The target is a core-binding (CB) domain-containing protein from Lachnospiraceae, and the sequence used here may be a single domain of it.

Target sequence: MDDLLITDSSVKKLTVNTLFERYMATKNIKERTKKNYIRMWDYRIRNTLGNIRVVDFKTSHVRTFFSALSDEGLAHSTIKGLYGLLNPSFELAVEDGIIRKNPVTGTLGDYGAPAKEKEALILEQ

The site is a patch of helices and adjoining loops, where nonpolar side chains lie among polar and charged ones. The binder is a nanobody, numbered sequentially along its chain rather than by an antibody scheme.

Starting nanobody: QVQLQESGGGLVQAGGSLRLSCAASGSTSPIRFAGWYRQAPGKQREFVAISIKDMTFAAGSVKGRFTISRDNAKNTVYLQMNSLEPEDTAVYYCNVTLRGDEYWGQGTQVTVSA

In silico complex, binder last:
């Protein structure tokens, strides 16, 4: 009873940013690699999806986000990298019982432009 | 270069309303990612609201009172603040992303008197 009440209140306020920080804390990787992941997150997610509460997070949020990145011309490989941070973070939330289903899984799809080199050549012409 | 012009702040009595604006100039690219943040004296900057294309989300503390919106023709982001309380007193910052680059406004003071 009391444990659920305490974790329920804290869980309901948990943001996507805080979930990512928890996920990073579980990884046994070099500090340089961790800093690179945090830099990727800070550049695209921290001030966008990162502020949404985990319990309010929907698959449509991820698809809208990836669609917006695709509209800006970001390469598929860049979006795949961000997916690679979002998906396992939300898998941790499922494992911890915060949410029942991972809303990120399967959202990568075909978002993103073909390789950057092809798009850069088009812009320069 | 891209420039952000924030406006609409000021002094208002509790229960009143204000509309903040953040106009982006120097780019023809549409705003796809925008947000409002605030910082009260002695506190950390906190999230207020975001807009990603047609999706919006507001912090729990302001949900139902504050609404973020955009006018894509003017490349302008708005924050409509209703039912203002003294606890809403802070410097409000606009944040936008244009062509993958993030921009922050200079901040506008909102002061809510009892």
């Amino acid at each position: 009873m009391d444990d659920l009440l305490i974790t329920d209140s804290s869980v309901k306020k948990l943001t996507v940013n805080t979930l990512f920080e928890r996920y990073m804390a579980t990884k046994n990787i070099k500090e340089r690699t961790k800093k690179n992941y945090i830099r990727m997150w800070d550049y695209r997610i921290r001030n966008t999806l990162g502020n949404i509460r985990v319990v309010d997070f929907k698959t449509s949020h991820v698809r809208t986000f990836f669609s917006a990145l695709s509209d800006e011309g970001l390469a598929h490989s860049t979006i795949k990298g961000l997916y690679g941070l979002l998906n396992p973070s939300f898998e941790l939330a499922v494992e911890d019982g915060i949410i029942r289903k991972n809303p990120v899984t399967g959202t990568l799809g075909d978002y993103g432009a073909p390789a950057k080199e092809k798009e850069a050549l088009i812009l320069e012409q | 270069q891209v420039q952000l012009q924030e406006s609409g702040g000021g002094l208002v009595q509790a229960g009143g309303s204000l509309r903040l604006s953040c106009a982006a100039s120097g780019s023809t690219s549409p705003i796809r990612f925008a947000g409002w943040y605030r910082q009260a004296p002695g506190k950390q900057r906190e999230f207020v609201a975001i807009s990603i294309k047609d999706m919006t989300f507001a912090a729990g503390s302001v949900k139902g009172r504050f609404t973020i919106s955009r006018d894509n023709a003017k490349n302008t982001v708005y924050l409509q603040m209703n039912s203002l309380e003294p606890e809403d007193t802070a410097v409000y910052y606009c944040n936008v992303t244009l062509r993958g680059d993030e921009y922050w406004g200079q901040g506008t003071q909102v002061t809510v008197s009892a």

At the start, the binder's Phe33 in CDR1 and Ile50 and Ile52 in CDR2 cover the surface around target Thr48 and Phe65. Binder Arg32 and Lys53 face the acidic edge formed by target Asp71 and Glu72, while binder Tyr37 and Glu102 hydrogen-bond to target Asn47. None of these binders has been made or assayed, so every structure and outcome is a prediction.

## Mutant 1: Gly100Lys

What happens when Gly100Lys puts a long, positive side chain into CDR3?

Prediction: The mutant scores below the starting design, which remains the running best. Glycine only grazes target Tyr43, Arg44 and Glu72. Lysine rests against that glutamate and makes a backbone hydrogen bond to the tyrosine, but binder Arg32 loses its contact with target Asp71. The new contacts may not repay the disturbance.

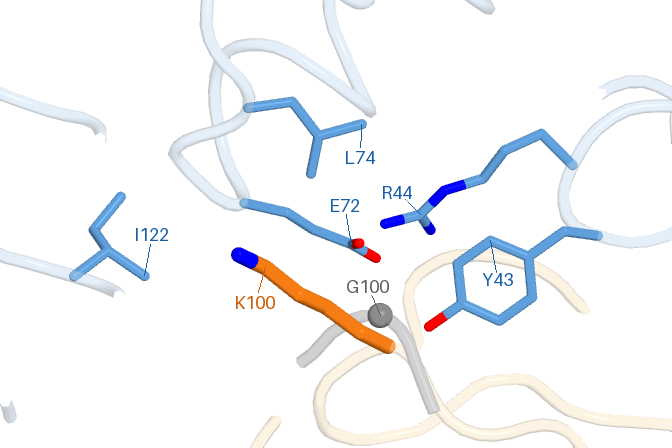
Gly100Lys near target Tyr43, Arg44 and Glu72, with the old residue gray, the new one orange and target residues blue. Dashes in these pictures mark polar contacts in a single prediction; some don't hold up in repeat predictions, and the text doesn't count them.

## Mutant 2: Gly100Trp

How does an aromatic side chain, Gly100Trp, fare at the same spot?

Prediction: This is a large predicted loss. Where glycine sat lightly against the target, tryptophan leaves the binder without a reliable placement. The loop may lack room for it, or may depend on glycine's backbone freedom.

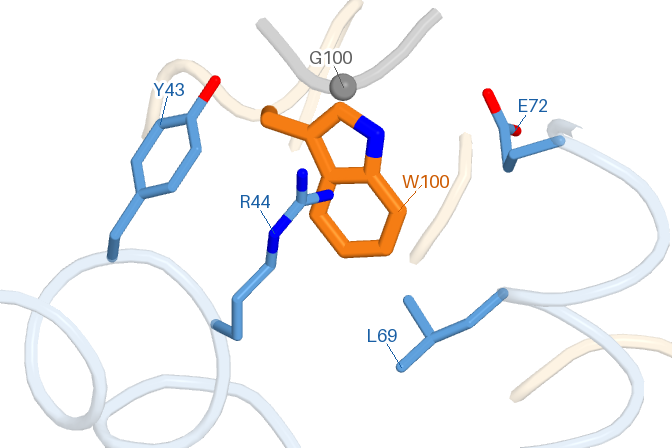
Gly100Trp with target Tyr43, Arg44, Leu69 and Glu72.

## Mutant 3: Asp54Ser

Does it matter if Asp54Ser removes a negative charge from CDR2?

Prediction: The mutant underperforms the running best in silico. Neither aspartate nor serine touches the target consistently, so the contacts do not explain the result.

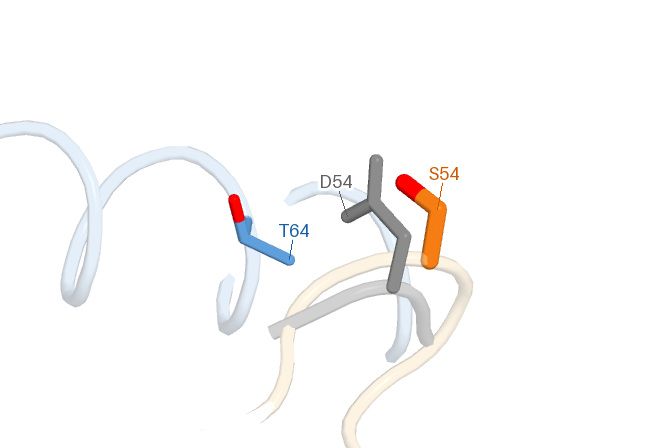
Asp54Ser shown with target Thr64.

## Mutant 4: Ile52Leu + Gly100Val

What comes of Ile52Leu + Gly100Val, which moves a branch point in CDR2 and adds a branched side chain in CDR3?

Prediction: The pair comes out far behind in the prediction. Binder Ile52 had lain against target Thr48, Thr64 and Phe65, and now no dependable complex emerges. The earlier results at binder position 100 make valine the suspect, though this mutant cannot separate the two mutations.

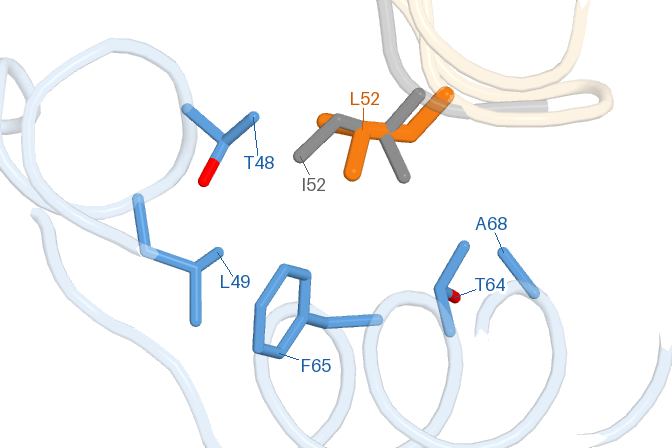
Ile52Leu among target Thr48, Leu49, Thr64 and Phe65.

## Mutant 5: Lys53Arg + Met55Ser

How does CDR2 respond to Lys53Arg + Met55Ser, which keeps a positive charge and shortens a nonpolar side chain?

Prediction: The combination is computed to be strongly unfavorable. In the running best, Lys53 hydrogen-bonds to target Ser67 and forms a salt bridge with target Asp71, while Met55 covers target His61 and Thr64. The mutant cannot be placed with confidence, and either mutation could be responsible.

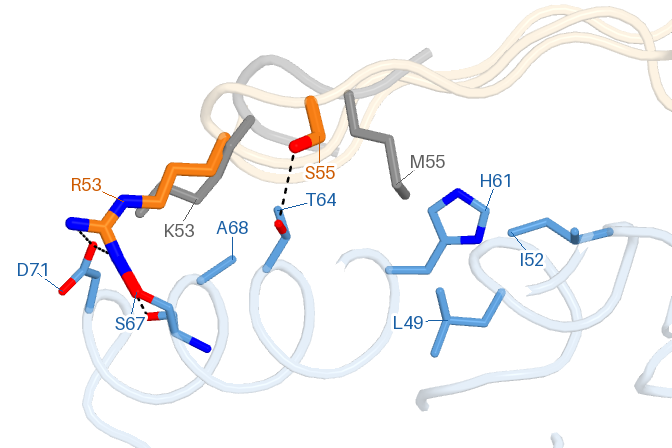
Lys53Arg + Met55Ser beside target His61, Thr64, Ser67 and Asp71.

## Mutant 6: Arg32Asn + Phe33Tyr

What if Arg32Asn + Phe33Tyr removes a charge from CDR1 and adds a hydroxyl?

Prediction: The mutant scores far below the running best. Asparagine keeps arginine's contact with target Glu72 but no longer reaches Asp71. Tyrosine gains a hydrogen bond to target Glu72, yet gives up phenylalanine's contacts with target Phe65 and Leu69. A polar bond may be poor compensation for nonpolar packing, although neither mutation is isolated.

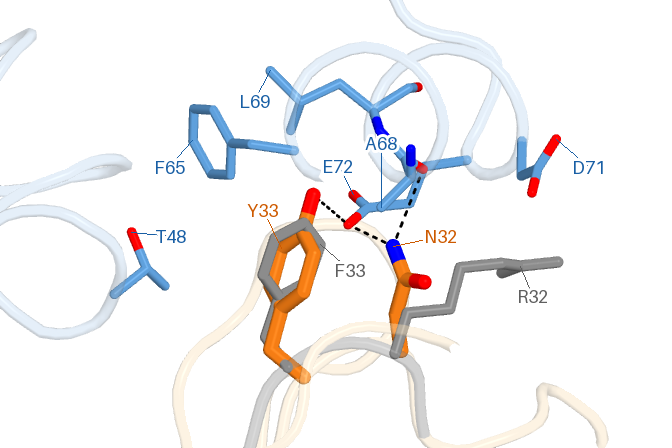
Arg32Asn + Phe33Tyr with target Phe65, Leu69, Asp71 and Glu72.

## Mutant 7: Phe57Arg

What follows when Phe57Arg trades a CDR2 ring for a positive charge?

Prediction: A large predicted loss follows. Phenylalanine had leaned on target Ile52 and Asp56. Arginine could in principle pair with that aspartate, but the modelled binder finds no convincing position, which suggests that the ring matters.

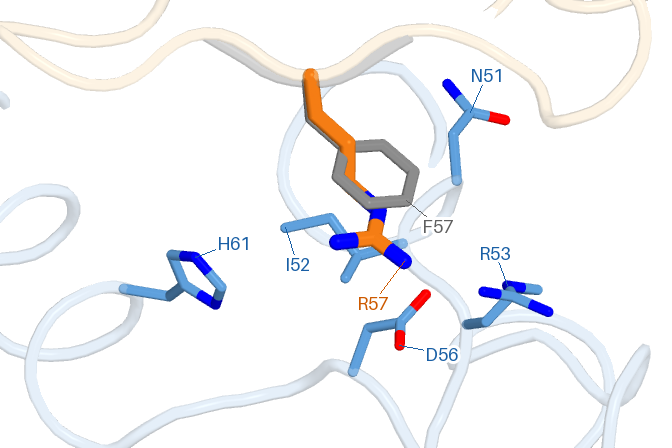
Phe57Arg laid onto the earlier design's pose, near target Ile52, Asp56 and His61.

## Mutant 8: Phe33Ile + Glu102Gln

How does the binder take Phe33Ile + Glu102Gln, a smaller nonpolar residue in CDR1 and a neutral amide in CDR3?

Prediction: It outperforms the running best in silico, and both mutations are carried forward. Isoleucine keeps target Thr48, Phe65 and Ala68 while letting go of Leu69 and Glu72. Glutamine retains the hydrogen bond to target Asn47 and adds one to the backbone of target Tyr43, plausibly because an amide can donate where a carboxylate cannot.

Nearby, the backbone of binder Gly100 now bonds to target Arg44, binder Asp101 bonds to target Tyr43, and binder Trp104 meets target Asn47. CDR3 appears better seated, but the credit belongs to the pair.

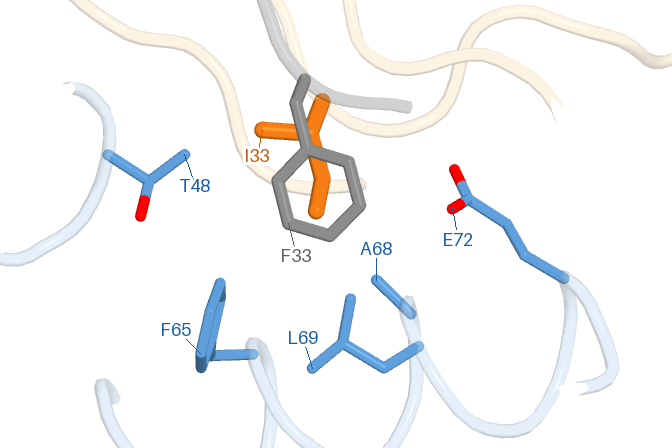
Phe33Ile among target Thr48, Phe65, Ala68, Leu69 and Glu72.

## Mutant 9: Ser29Phe

What does a new ring in CDR1, Ser29Phe, contribute?

Prediction: The mutant scores about level with the running best and is not kept. Serine has no lasting contact, and phenylalanine merely brushes target Glu72. Packing is also lost between binder Arg32 and target Glu72, and between binder Lys53 and target Ser67. The position seems peripheral.

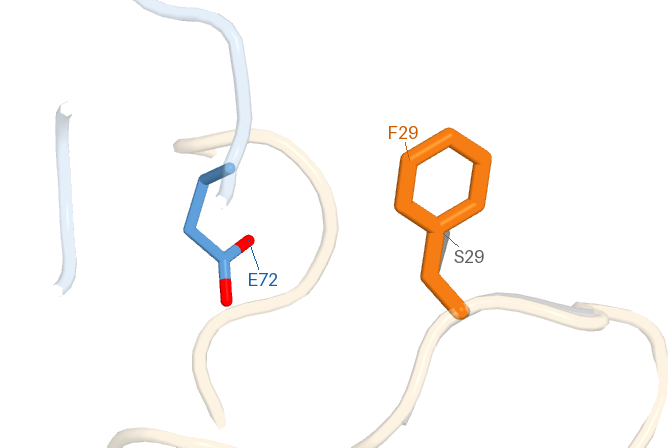
Ser29Phe shown with target Glu72.

## Mutant 10: Met55Leu

Does CDR2 distinguish a flexible nonpolar chain from a branched one in Met55Leu?

Prediction: The mutation is computed to be neutral, and methionine stays. Both residues lie against target His61 and Thr64, so similar nonpolar bulk seems to do the same job.

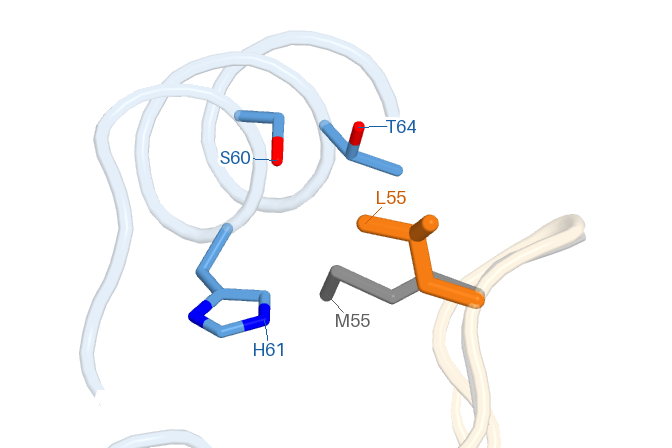
Met55Leu beside target Ser60, His61 and Thr64.

## Mutant 11: Lys53Gly

What happens when Lys53Gly removes a CDR2 side chain altogether?

Prediction: The mutant comes out behind in the prediction. Lysine's hydrogen bond to target Ser67 and salt bridge with target Asp71 disappear, and its packing shrinks to a faint touch on target Thr64. Binder Arg32 picks up a salt bridge with that aspartate, apparently without making up the difference.

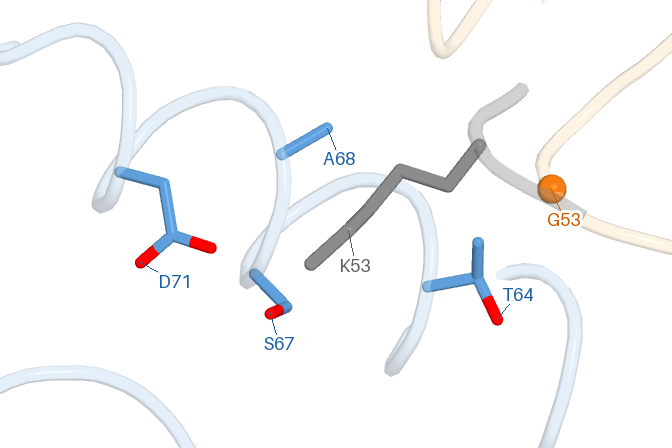
Lys53Gly with target Thr64, Ser67, Ala68 and Asp71.

## Mutant 12: Asn95Leu

What is the effect of Asn95Leu, a polar-to-nonpolar exchange at the base of CDR3?

Prediction: It brings a predicted gain and joins the running best. Asparagine hardly reaches target Asn47, whereas leucine settles against it, perhaps filling the space without burying another amide. Binder Arg32 gains a salt bridge with target Asp71 while losing contact with Glu72. Binder Ile52 also reaches target Leu49, and binder Thr97 meets target Glu72, so the benefit may be spread across the interface.

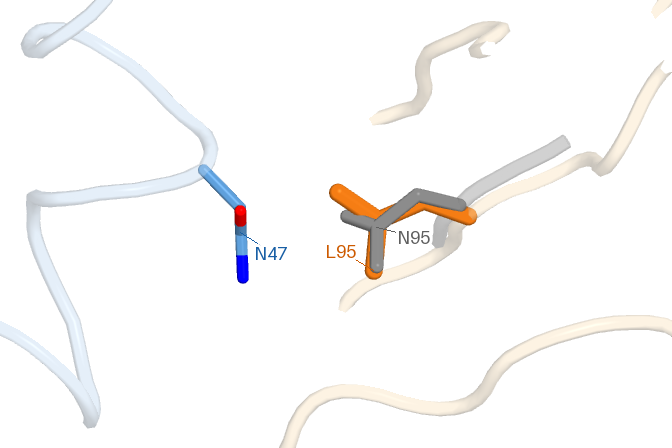
Asn95Leu beside target Asn47.

## Mutant 13: Phe57Tyr

What does one added hydroxyl, Phe57Tyr, do in CDR2?

Prediction: The mutant scores above the running best and replaces it. Phenylalanine was touching target Ile52 and His61. Tyrosine lies against target Ile52 and Asp56, and hydrogen-bonds to that aspartate and to the backbone of target Arg53. The hydroxyl probably helps because it finds polar partners while the ring still packs.

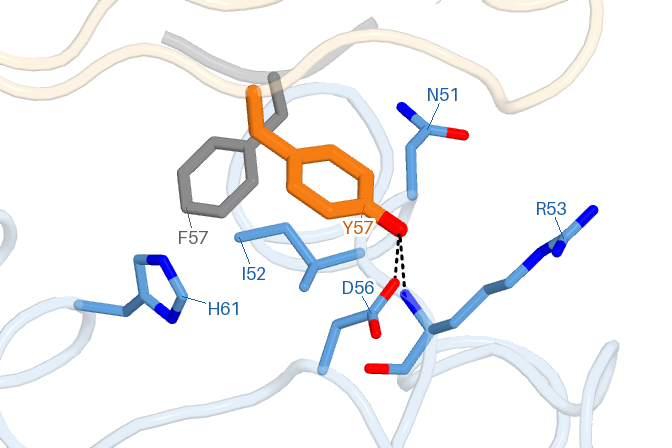
Phe57Tyr among target Ile52, Arg53, Asp56 and His61.

## Mutant 14: Arg32Leu + Ile52Leu

How do leucines in CDR1 and CDR2, Arg32Leu + Ile52Leu, compare with the residues they replace?

Prediction: There is little predicted change, and neither is kept. Binder Leu32 covers target Ala68, Asp71 and Glu72 as arginine does in the running best, but without the salt bridge. Binder Leu52 touches target His61 in place of Leu49, Thr64 and Phe65. Unless the two effects cancel, that salt bridge is dispensable, and Gly100Val looks the likelier cause of the loss in mutant 4.

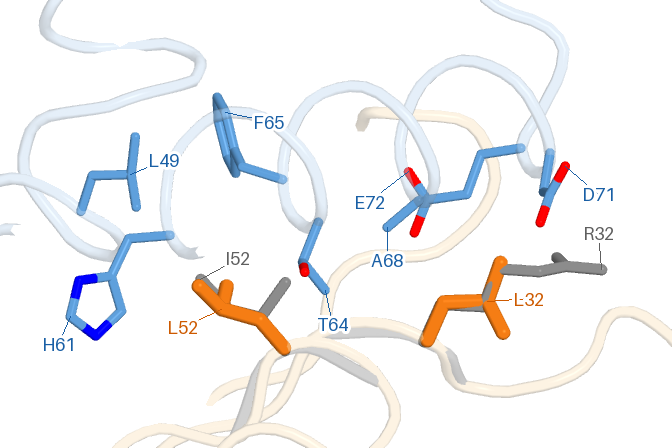
Arg32Leu + Ile52Leu with target His61, Phe65, Asp71 and Glu72.

## Mutant 15: Arg99Asn

Does removing a positive charge from CDR3 with Arg99Asn make a difference?

Prediction: The mutant roughly ties in silico, and arginine stays. Either residue only skims target Glu72, a reminder that nearby opposite charges need not form a salt bridge.

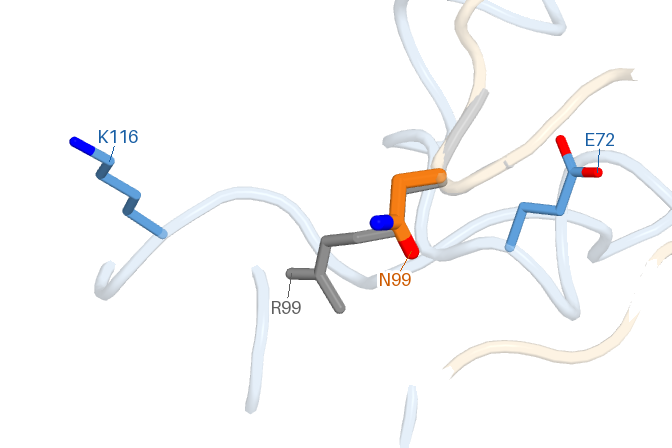
Arg99Asn shown with target Glu72 and Lys116.

## Mutant 16: Lys53Arg

What does Lys53Arg do in CDR2 on its own?

Prediction: It comes out about even in the prediction, so lysine remains. Arginine preserves the packing against target Thr64 and Ala68, the hydrogen bond to Ser67 and the salt bridge with Asp71. It adds a bond to that serine's backbone, while binder Arg32 loses its own salt bridge. This points toward Met55Ser as the trouble in mutant 5, though the surrounding design has since changed.

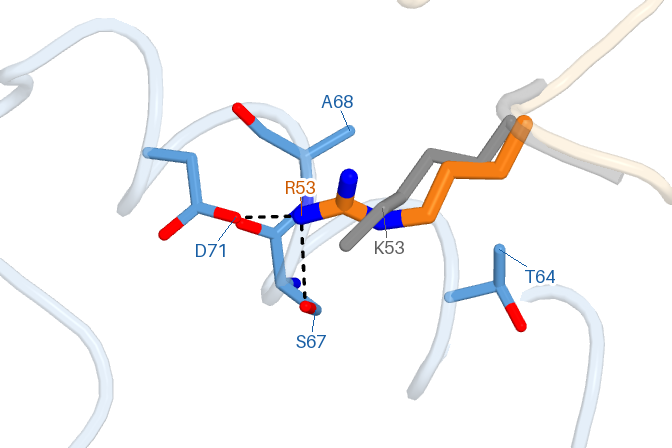
Lys53Arg beside target Thr64, Ser67, Ala68 and Asp71.

## Mutant 17: Tyr57Asp

What if Tyr57Asp puts a short acid in place of the CDR2 ring?

Prediction: The mutation is computed to be unfavorable. Aspartate still touches target Ile52 but loses tyrosine's contacts with target Asp56 and the backbone of target Arg53. It is probably too short, and the target's aspartate may repel it.

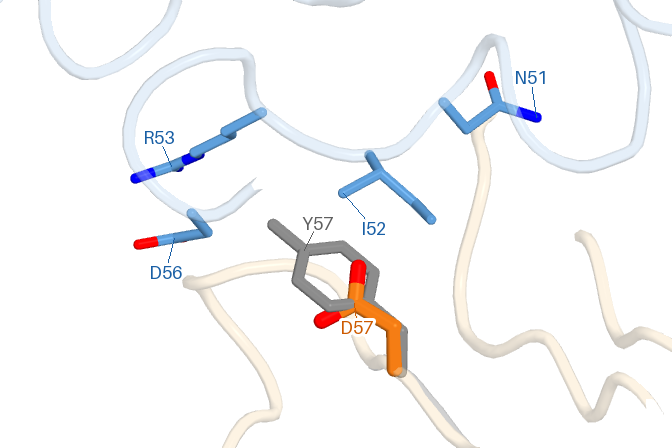
Tyr57Asp with target Asn51, Ile52, Arg53 and Asp56.

## Mutant 18: Tyr57Gly

And what if Tyr57Gly leaves no side chain there?

Prediction: This mutant also scores below the running best. Tyrosine's packing and hydrogen bonds vanish, and glycine makes no stable contact. Since no charge is introduced, the missing aromatic side chain is the simplest explanation for the losses at this position.

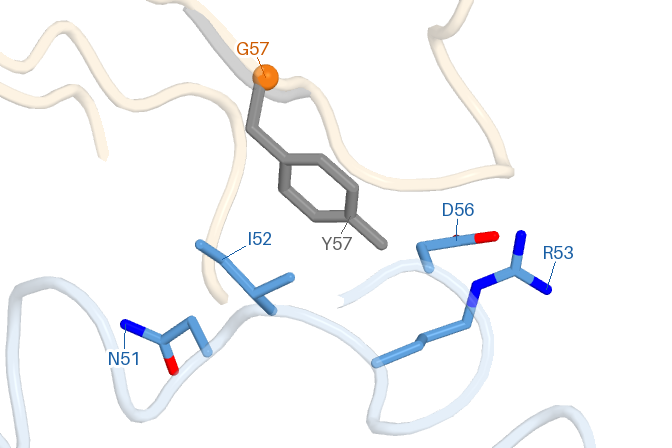
Tyr57Gly near target Asn51, Ile52, Arg53 and Asp56.

## What the predictions favor

The best design overall is mutant 13, which carries Phe33Ile + Phe57Tyr + Asn95Leu + Glu102Gln. It far outperforms the start in silico, and its interface is predicted with confidence.

Final nanobody: QVQLQESGGGLVQAGGSLRLSCAASGSTSPIRIAGWYRQAPGKQREFVAISIKDMTYAAGSVKGRFTISRDNAKNTVYLQMNSLEPEDTAVYYCLVTLRGDQYWGQGTQVTVSA

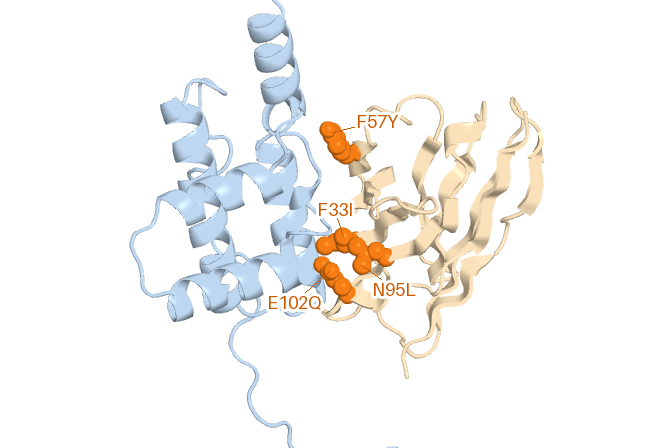
The whole final complex, with the target pale blue, the binder pale orange and side chains that differ from the start as orange spheres.

At the center of the site, the predictions favor nonpolar side chains, here isoleucines at binder positions 33, 50 and 52, over target Thr48, Leu49, Phe65 and Ala68. Methionine or leucine serves at binder position 55. Toward the edges, they favor residues that both pack and make polar bonds: tyrosine at binder position 57 for target Ile52 and Asp56, and lysine or arginine at binder position 53 for target Ser67 and Asp71. Around target Asn47, they favor binder Leu95 alongside framework Tyr37 and Trp104, with Gln102 supported only in combination with Ile33.

The predictions argue against putting a side chain on binder Gly100, stripping the one at 53, removing the ring at 57, or changing Asp54 to serine. Polar replacements at binder positions 33 and 55 also look risky, though that evidence comes only from paired mutations.